# Reshaping a minibinder against molybdopterin synthase

The surface covered by this binder ran across helices, strands and loops, mixing aromatic and aliphatic side chains with charged ones. It belonged to our target, the molybdopterin synthase catalytic subunit from Chloroflexota.

Target sequence: MILITHDKLAVEDIVSETRGNDKGGVVTFLGTIRDTTDTNRVLYLEYEAYGPMAEKLLKKLVAEVERKWPGIRASVAHRLGRLEIGEISMVAVVASPHRAEAFKACNFIVDQVKSDVPIWKKEVFETGEVWVGLQSSSD

Starting minibinder, 88 residues: EKLSKKERKEVAKIAEKIAEKLAKIMEKGSKSKSETGVVVEKTKKYTLDVLGVLTEDNVYFFVLVTDAKDDDEILGTMNFLIPRKKKQ

Predicted structure:
Amino acid sequence: MILITHDKLAVEDIVSETRGNDKGGVVTFLGTIRDTTDTNRVLYLEYEAYGPMAEKLLKKLVAEVERKWPGIRASVAHRLGRLEIGEISMVAVVASPHRAEAFKACNFIVDQVKSDVPIWKKEVFETGEVWVGLQSSSD
Amino acid sequence: EKLSKKERKEVAKIAEKIAEKLAKIMEKGSKSKSETGVVVEKTKKYTLDVLGVLTEDNVYFFVLVTDAKDDDEILGTMNFLIPRKKKQ
Repeated sequence: MILITHDKLAVEDIVSETRGNDKGGVVTFLGTIRDTTDTNRVLYLEYEAYGPMAEKLLKKLVAEVERKWPGIRASVAHRLGRLEIGEISMVAVVASPHRAEAFKACNFIVDQVKSDVPIWKKEVFETGEVWVGLQSSSD
Repeated sequence: EKLSKKERKEVAKIAEKIAEKLAKIMEKGSKSKSETGVVVEKTKKYTLDVLGVLTEDNVYFFVLVTDAKDDDEILGTMNFLIPRKKKQ
């Protein structure tokens, strides 16, 4: 499944929808809001997206992953709007017959969402500054 | 990705031209609250959605390329940035 929503992400429901009796390994990634970025303290984040493109790219990504690793099932959810420190912005779940593929596929999904999907964040700092950035600005 | 090497170069040229124009528009309108901009360019073969996201130092671009006759047929994607010009 794919989901882009302003509502809190129902992690247990997303895992439940992704699981299957023929899947022996389930890997879940939770993207959470940290209170610091580099040297500044973050008060909260606001996530925005371009829905028409983001939905198409998430659907394509899940289809590609399920084709690349036959027998897996994947789900990706991303929350939009204001998120407080510690809240969950993203959930990726992979269910696989064997755990090795679940870890590989989950990592691939997270990397692709952060680099290719048009979801960006506004970081509001303790200093009052606001930065607009992409999720994959590491390095 | 379903684009050939030749087709990808063709689309990249189109996308880069659009992005340069969009970046100028977005930088001029930064005091007008616009942080994003989208241009949809349709050619005989392709539809390009070019999204710009304005940040402090850059304008980030996401490009989605679909079949001109089927909006659900994704042919390719591109991402790049254009550095913002110095303040005057």

Every structure here, and every verdict on binding, was computed rather than measured. At each step, a script made replacements in the running best, initially the starting binder.

## Glu35→Ala, Glu56→Asn, Phe62→Leu, Leu64→Ala

With Glu35→Ala, Glu56→Asn, Phe62→Leu and Leu64→Ala, computed binding went down. On the binder's first strand, position 35 traded a salt bridge with target Lys122 for contact with Trp131, while loop residue 56 shifted from that tryptophan to target Val130. On the third strand, Leu62 kept its predecessor's partners, but Ala64 lost target Lys56. No single replacement could be blamed.

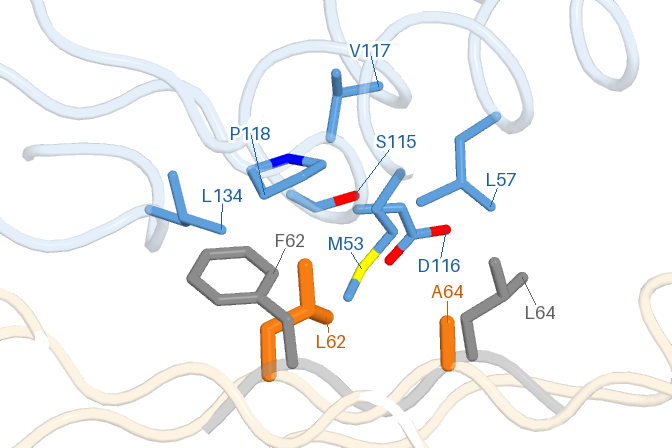
Phe62→Leu and Leu64→Ala near target Met53 and Pro118, with old side chains gray, new ones orange and target residues blue. In every panel, a dashed line is a polar contact in that particular model; only those that persist from model to model count as bonds in the text.

## Ser34→Gly, Glu56→Asp, Thr77→Val, Phe80→Leu

The combination of Ser34→Gly, Glu56→Asp, Thr77→Val and Phe80→Leu scored below the running best. On the binder's fourth strand, Val77 settled against target Asp116, but Asn79 lost its hydrogen bond to that aspartate. Binder residue 56 also let go of target Trp131. Those losses may have mattered, with Gly34 only grazing the target and Leu80 making no lasting contact.

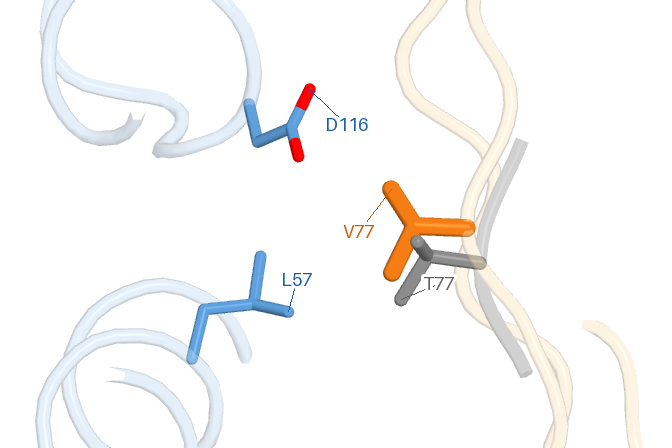
Thr77→Val beside target Leu57 and Asp116.

## Asp71→Gly

On its own, Asp71→Gly was predicted to bind worse. This loop residue kept its backbone hydrogen bond to target Lys56, and binder Lys33 even gained one to target Trp131, so the contacts did not explain the decline. Perhaps glycine loosened the loop, or the lysine favored a negative neighbor.

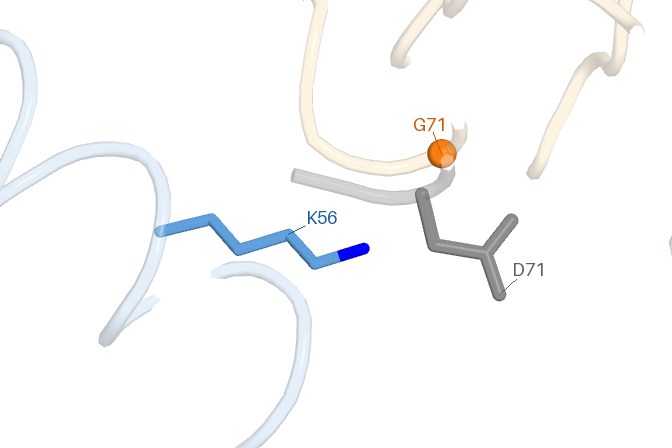
Asp71→Gly next to target Lys56.

## Thr55→Pro, Leu64→Ser

Computed binding went down sharply with Thr55→Pro and Leu64→Ser. The loop threonine had rested on target Val132, and the leucine on target Met53 and Lys56. The new binder could not be placed reliably, leaving no contacts to inspect. Proline restricts the backbone and serine offers little nonpolar surface, so either could have contributed.

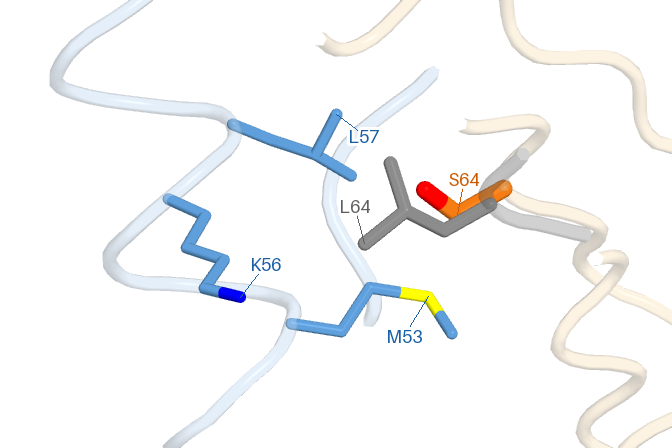
Leu64→Ser with target Met53, Lys56 and Leu57.

## Phe62→Leu

Taken alone, Phe62→Leu scored far below the running best. The ring had lain across target Asp116, Val117, Pro118 and Leu134, and no trustworthy complex emerged with leucine. Its shorter, branched side chain may have spanned that patch poorly. Curiously, the first step had included this replacement and suffered less, a difference that remained unexplained.

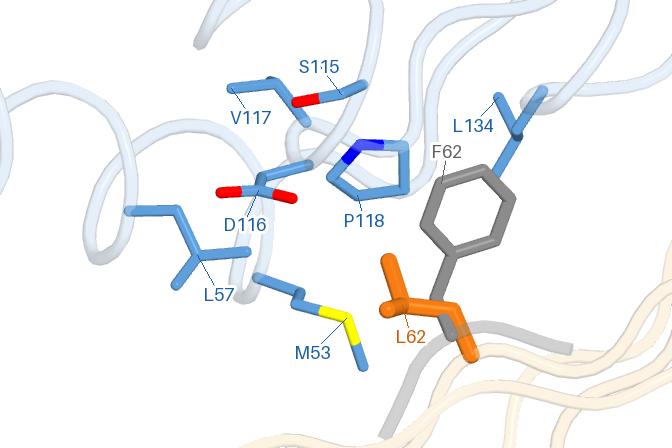
Phe62→Leu among target Asp116, Val117, Pro118 and Leu134.

## Val38→Tyr, Tyr60→Pro

The design with Val38→Tyr and Tyr60→Pro was expected to be a much weaker binder. Val38, on the first strand, had touched target Tyr50, and Tyr60, on the third, target Leu134. Afterward the binding arrangement was uncertain. Proline lacks the amide hydrogen used in strand pairing and may have disturbed the sheet, though crowding by the new tyrosine was also possible.

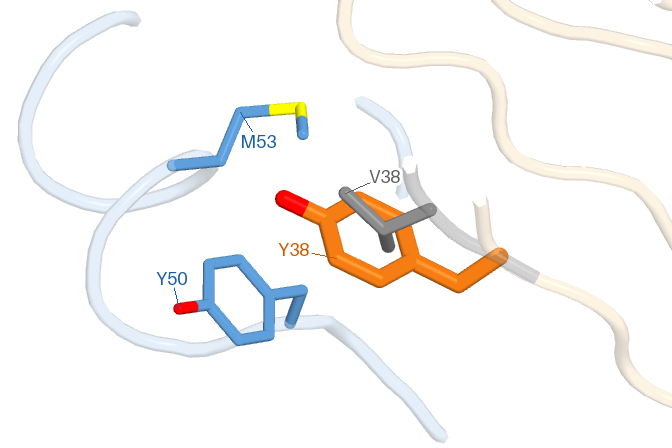
Val38→Tyr near target Tyr50 and Met53.

## Glu35→Gln, Phe62→Arg

Together, Glu35→Gln and Phe62→Arg sent computed binding down. Arg62 formed a salt bridge with target Asp116 and a hydrogen bond to its backbone, but binder Asn79 lost its bonds to target Ser115 and Asp116. Gln35 met target Trp131 and gave up the salt bridge to Lys122. The new polar contacts apparently did not make up for the old.

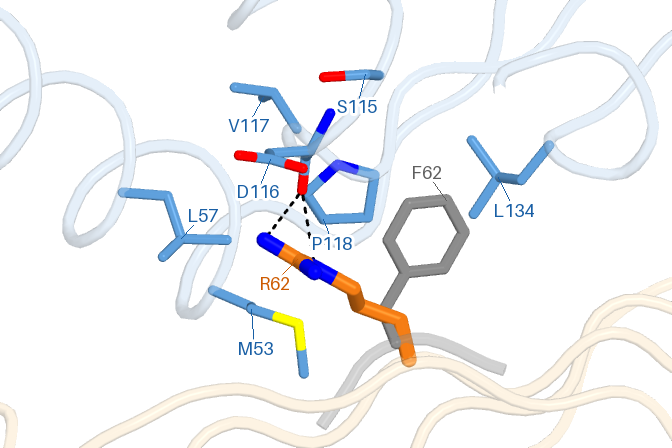
Phe62→Arg near target Met53, Ser115 and Asp116.

## Leu64→Met

With the single replacement Leu64→Met, the design was predicted to bind better and became the running best. Methionine preserved the contacts with target Met53 and Lys56 and also reached Leu57. Its longer, unbranched chain probably fitted the nonpolar face of this helix more fully, and with nothing else changed, the credit was its own.

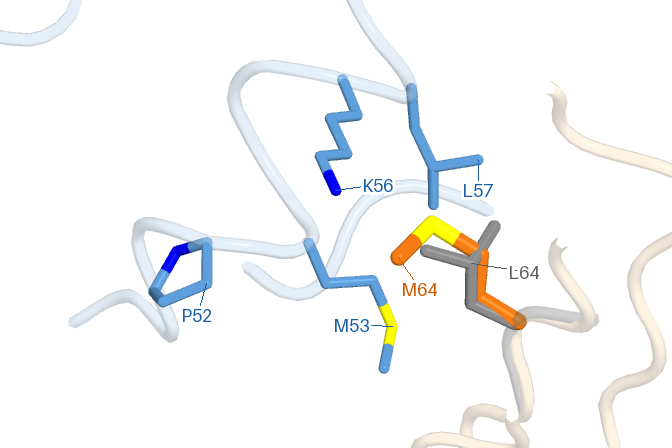
Leu64→Met against target Met53, Lys56 and Leu57.

## Met64→Leu, Asn79→Phe

The pair Met64→Leu and Asn79→Phe scored far below the new running best. Returning to leucine surrendered target Leu57, while Phe79 exchanged a hydrogen bond to target Asp116 for contact with Leu134. Binder Glu35, Glu56 and Phe62 lost contacts too. The reversal undid a known gain, and removing the polar group at 79 probably added to the cost.

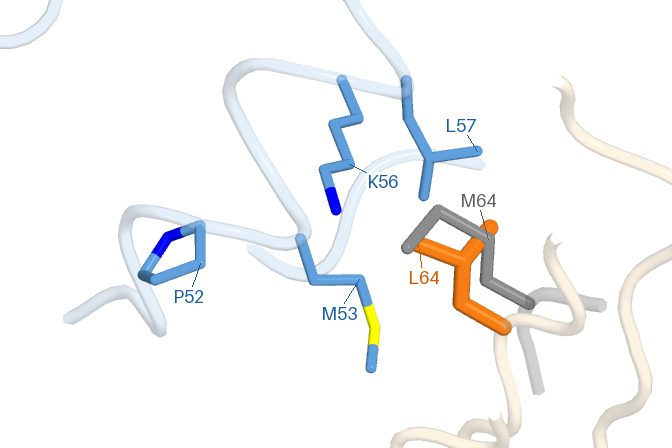
Met64→Leu beside target Met53, Lys56 and Leu57.

## Asp72→Tyr, Asn79→His

A weaker binder was expected from Asp72→Tyr with Asn79→His. In the binder's loop, Asp72 had only brushed target Lys56, and tyrosine found no stable partner. His79 touched target Asp116 without asparagine's hydrogen bond, and binder Glu35 lost its salt bridge. As with phenylalanine, a ring at 79 seemed a poor substitute for the small amide, although neither was tested alone.

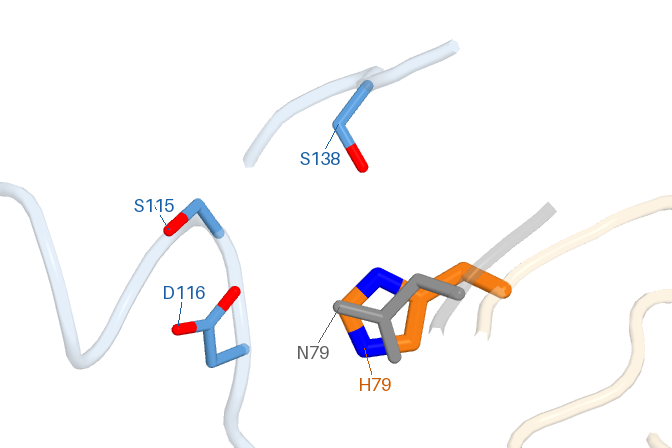
Asn79→His near target Ser115 and Asp116.

## Asp49→Glu, Tyr60→Gln

Computed binding went up with Asp49→Glu and Tyr60→Gln, and both were carried forward. On the second strand, Glu49 retained aspartate's hydrogen bond to target Tyr50 and added packing against Tyr50 and Met53, plausibly through its extra methylene. Gln60 lay against target Leu134, as tyrosine had. The visible gain was at 49, but this step could not separate the two replacements.

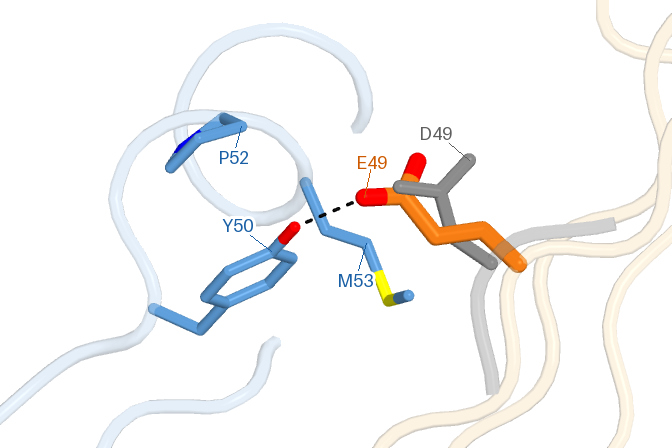
Asp49→Glu alongside target Tyr50 and Met53.

## Ser34→Gly, Phe62→Met

Carrying Ser34→Gly and Phe62→Met, the design was predicted to bind worse. Gly34 merely skimmed the surface, and Met62 gained target Met53 while losing Leu134. Other binder residues took up Leu134, but Glu49 lost its packing on target Tyr50 and Met53, and binder Thr55 left target Val132. The interface appeared to have shifted unfavorably.

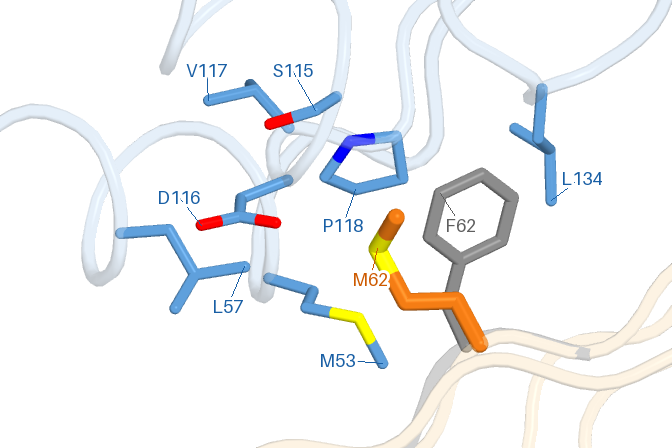
Phe62→Met with target Met53, Asp116, Val117 and Pro118.

## Lys33→Leu, Phe62→Met

Lys33→Leu with Phe62→Met also scored below the running best. Loop residue 33 had no persistent target contact before or after. Met62 kept all the ring's partners and added target Met53, yet binder Glu49 again lost its packing. That repetition pointed toward methionine at 62, without proving it responsible.

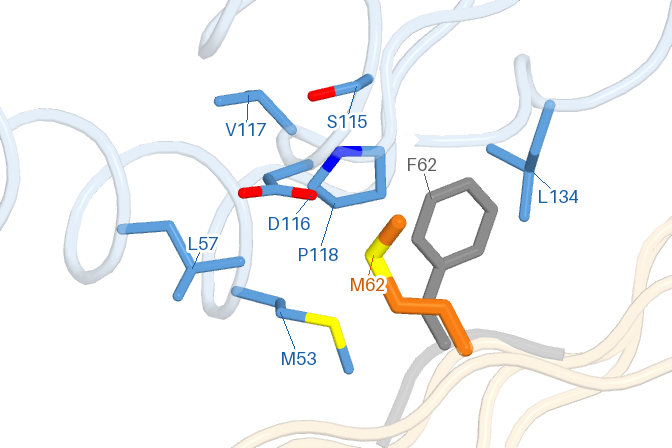
Phe62→Met amid target Met53, Pro118 and Leu134.

## Lys33→Leu, Ser34→Gly, Thr36→Tyr, Thr55→Met

The design combining Lys33→Leu, Ser34→Gly, Thr36→Tyr and Thr55→Met was expected to be a stronger binder, and it became the running best. Two previously idle positions engaged: Leu33 lay against target Trp131 and made a backbone hydrogen bond to it, while Gly34 made one to target Trp120. On the first strand, Tyr36 kept target Trp120 and added Tyr50. Met55 extended its loop's reach from target Val132 to both tryptophans.

Leu33 and Gly34 had each appeared in losing designs without making these bonds. Their value therefore seemed to depend on context, perhaps on each other or on the larger side chains covering this aromatic patch.

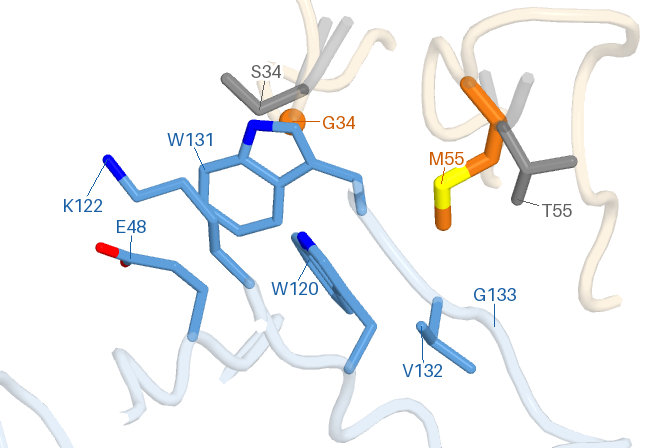
Thr55→Met and Ser34→Gly around target Trp120, Trp131 and Val132.

## Phe62→Arg

By itself, Phe62→Arg left computed binding about the same, and phenylalanine stayed. Arginine gave up packing on target Val117 and Pro118, kept Leu134, and hydrogen-bonded to the backbone of Ser115 and Asp116. Binder Met55 and Asn79 lost contacts, while Val53 gained one. A long side chain donating hydrogen bonds could apparently offset the loss of the ring here.

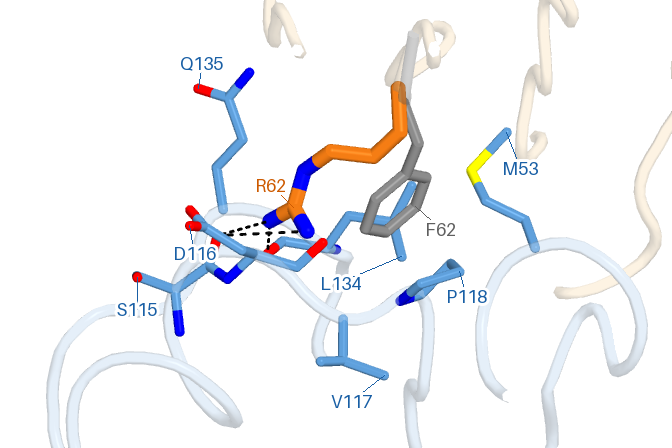
Phe62→Arg beside target Ser115, Asp116 and Leu134.

## Gly34→Asn, Val38→Ile

After Gly34→Asn and Val38→Ile, computed binding went down. The backbone hydrogen bonds from binder positions 33 and 34 to the target's tryptophans disappeared, suggesting that glycine had allowed a close approach. Ile38 still touched target Tyr50, but binder Glu49 lost its hold on that ring, possibly crowded out by the added bulk.

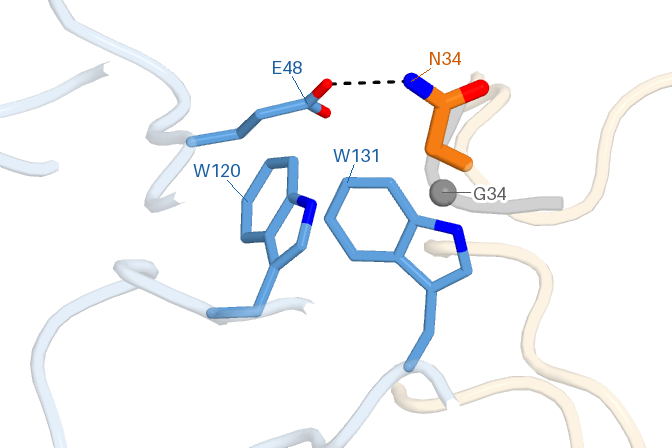
Gly34→Asn near target Glu48, Trp120 and Trp131.

## Ile74→Val

The loop replacement Ile74→Val scored about level with the running best and was not kept. The shorter side chain lost target Lys56 but held Lys60, while binder Thr77 picked up target Leu57. This part of the interface seemed to tolerate a small trim.

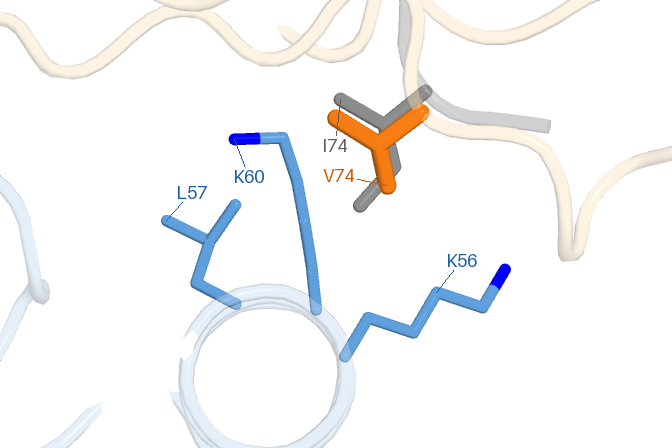
Ile74→Val facing target Lys56, Leu57 and Lys60.

## Glu49→Tyr, Phe62→His, Met64→Val, Asp71→Tyr

With Glu49→Tyr, Phe62→His, Met64→Val and Asp71→Tyr, the design was predicted to bind far worse. No dependable placement was found, so only the old contacts offered clues. Binder Glu49, Met64 and Asp71 had all engaged the target helix bearing Met53 and Lys56, with Asp71 forming a salt bridge to the lysine. Phe62 had covered the target loop around Pro118. Disturbing all of these together was probably too much.

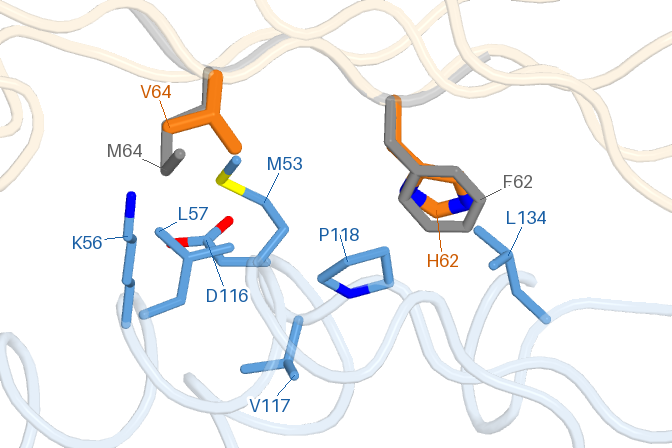
Phe62→His and Met64→Val with target Met53, Lys56, Leu57 and Pro118.

## What this target wanted from a binder

The overall best design carried Lys33→Leu, Ser34→Gly, Thr36→Tyr, Asp49→Glu, Thr55→Met, Tyr60→Gln and Leu64→Met. It scored far above the start, and its interface was predicted with confidence.

Final sequence: EKLSKKERKEVAKIAEKIAEKLAKIMEKGSKSLGEYGVVVEKTKKYTLEVLGVLMEDNVQFFVMVTDAKDDDEILGTMNFLIPRKKKQ

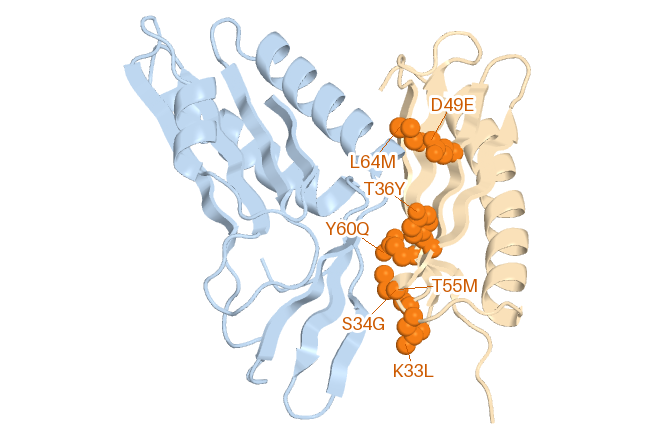
The whole final complex, with the target pale blue, the binder pale orange and side chains that differ from the start as orange spheres.

Around target Tyr50, Trp120 and Trp131, the predictions favored broad nonpolar coverage with close backbone contact. Binder Leu33, Gly34, Tyr36 and Met55 supplied this as a group, supported by Val38, Leu51 and Val53. Along the target helix, they favored a long, flexible methionine at binder position 64, acidic side chains at 49 and 71, and either isoleucine or valine at 74.

Over target Val117, Pro118 and Leu134, they favored phenylalanine at binder position 62, matched only by arginine in one setting. Nearby, the binder's amides Gln60 and Asn79 hydrogen-bonded to the target backbone at Leu134 and Ser115, respectively.

The clearest things to avoid in the binder were leucine at 62 and glycine at 71, each tested alone. Combined replacements also argued, less directly, against proline at 55 or 60, small side chains at 64, methionine or histidine at 62, asparagine at 34 and rings at 79. In general, the predictions favored replacements that added contacts while leaving those of their neighbors intact.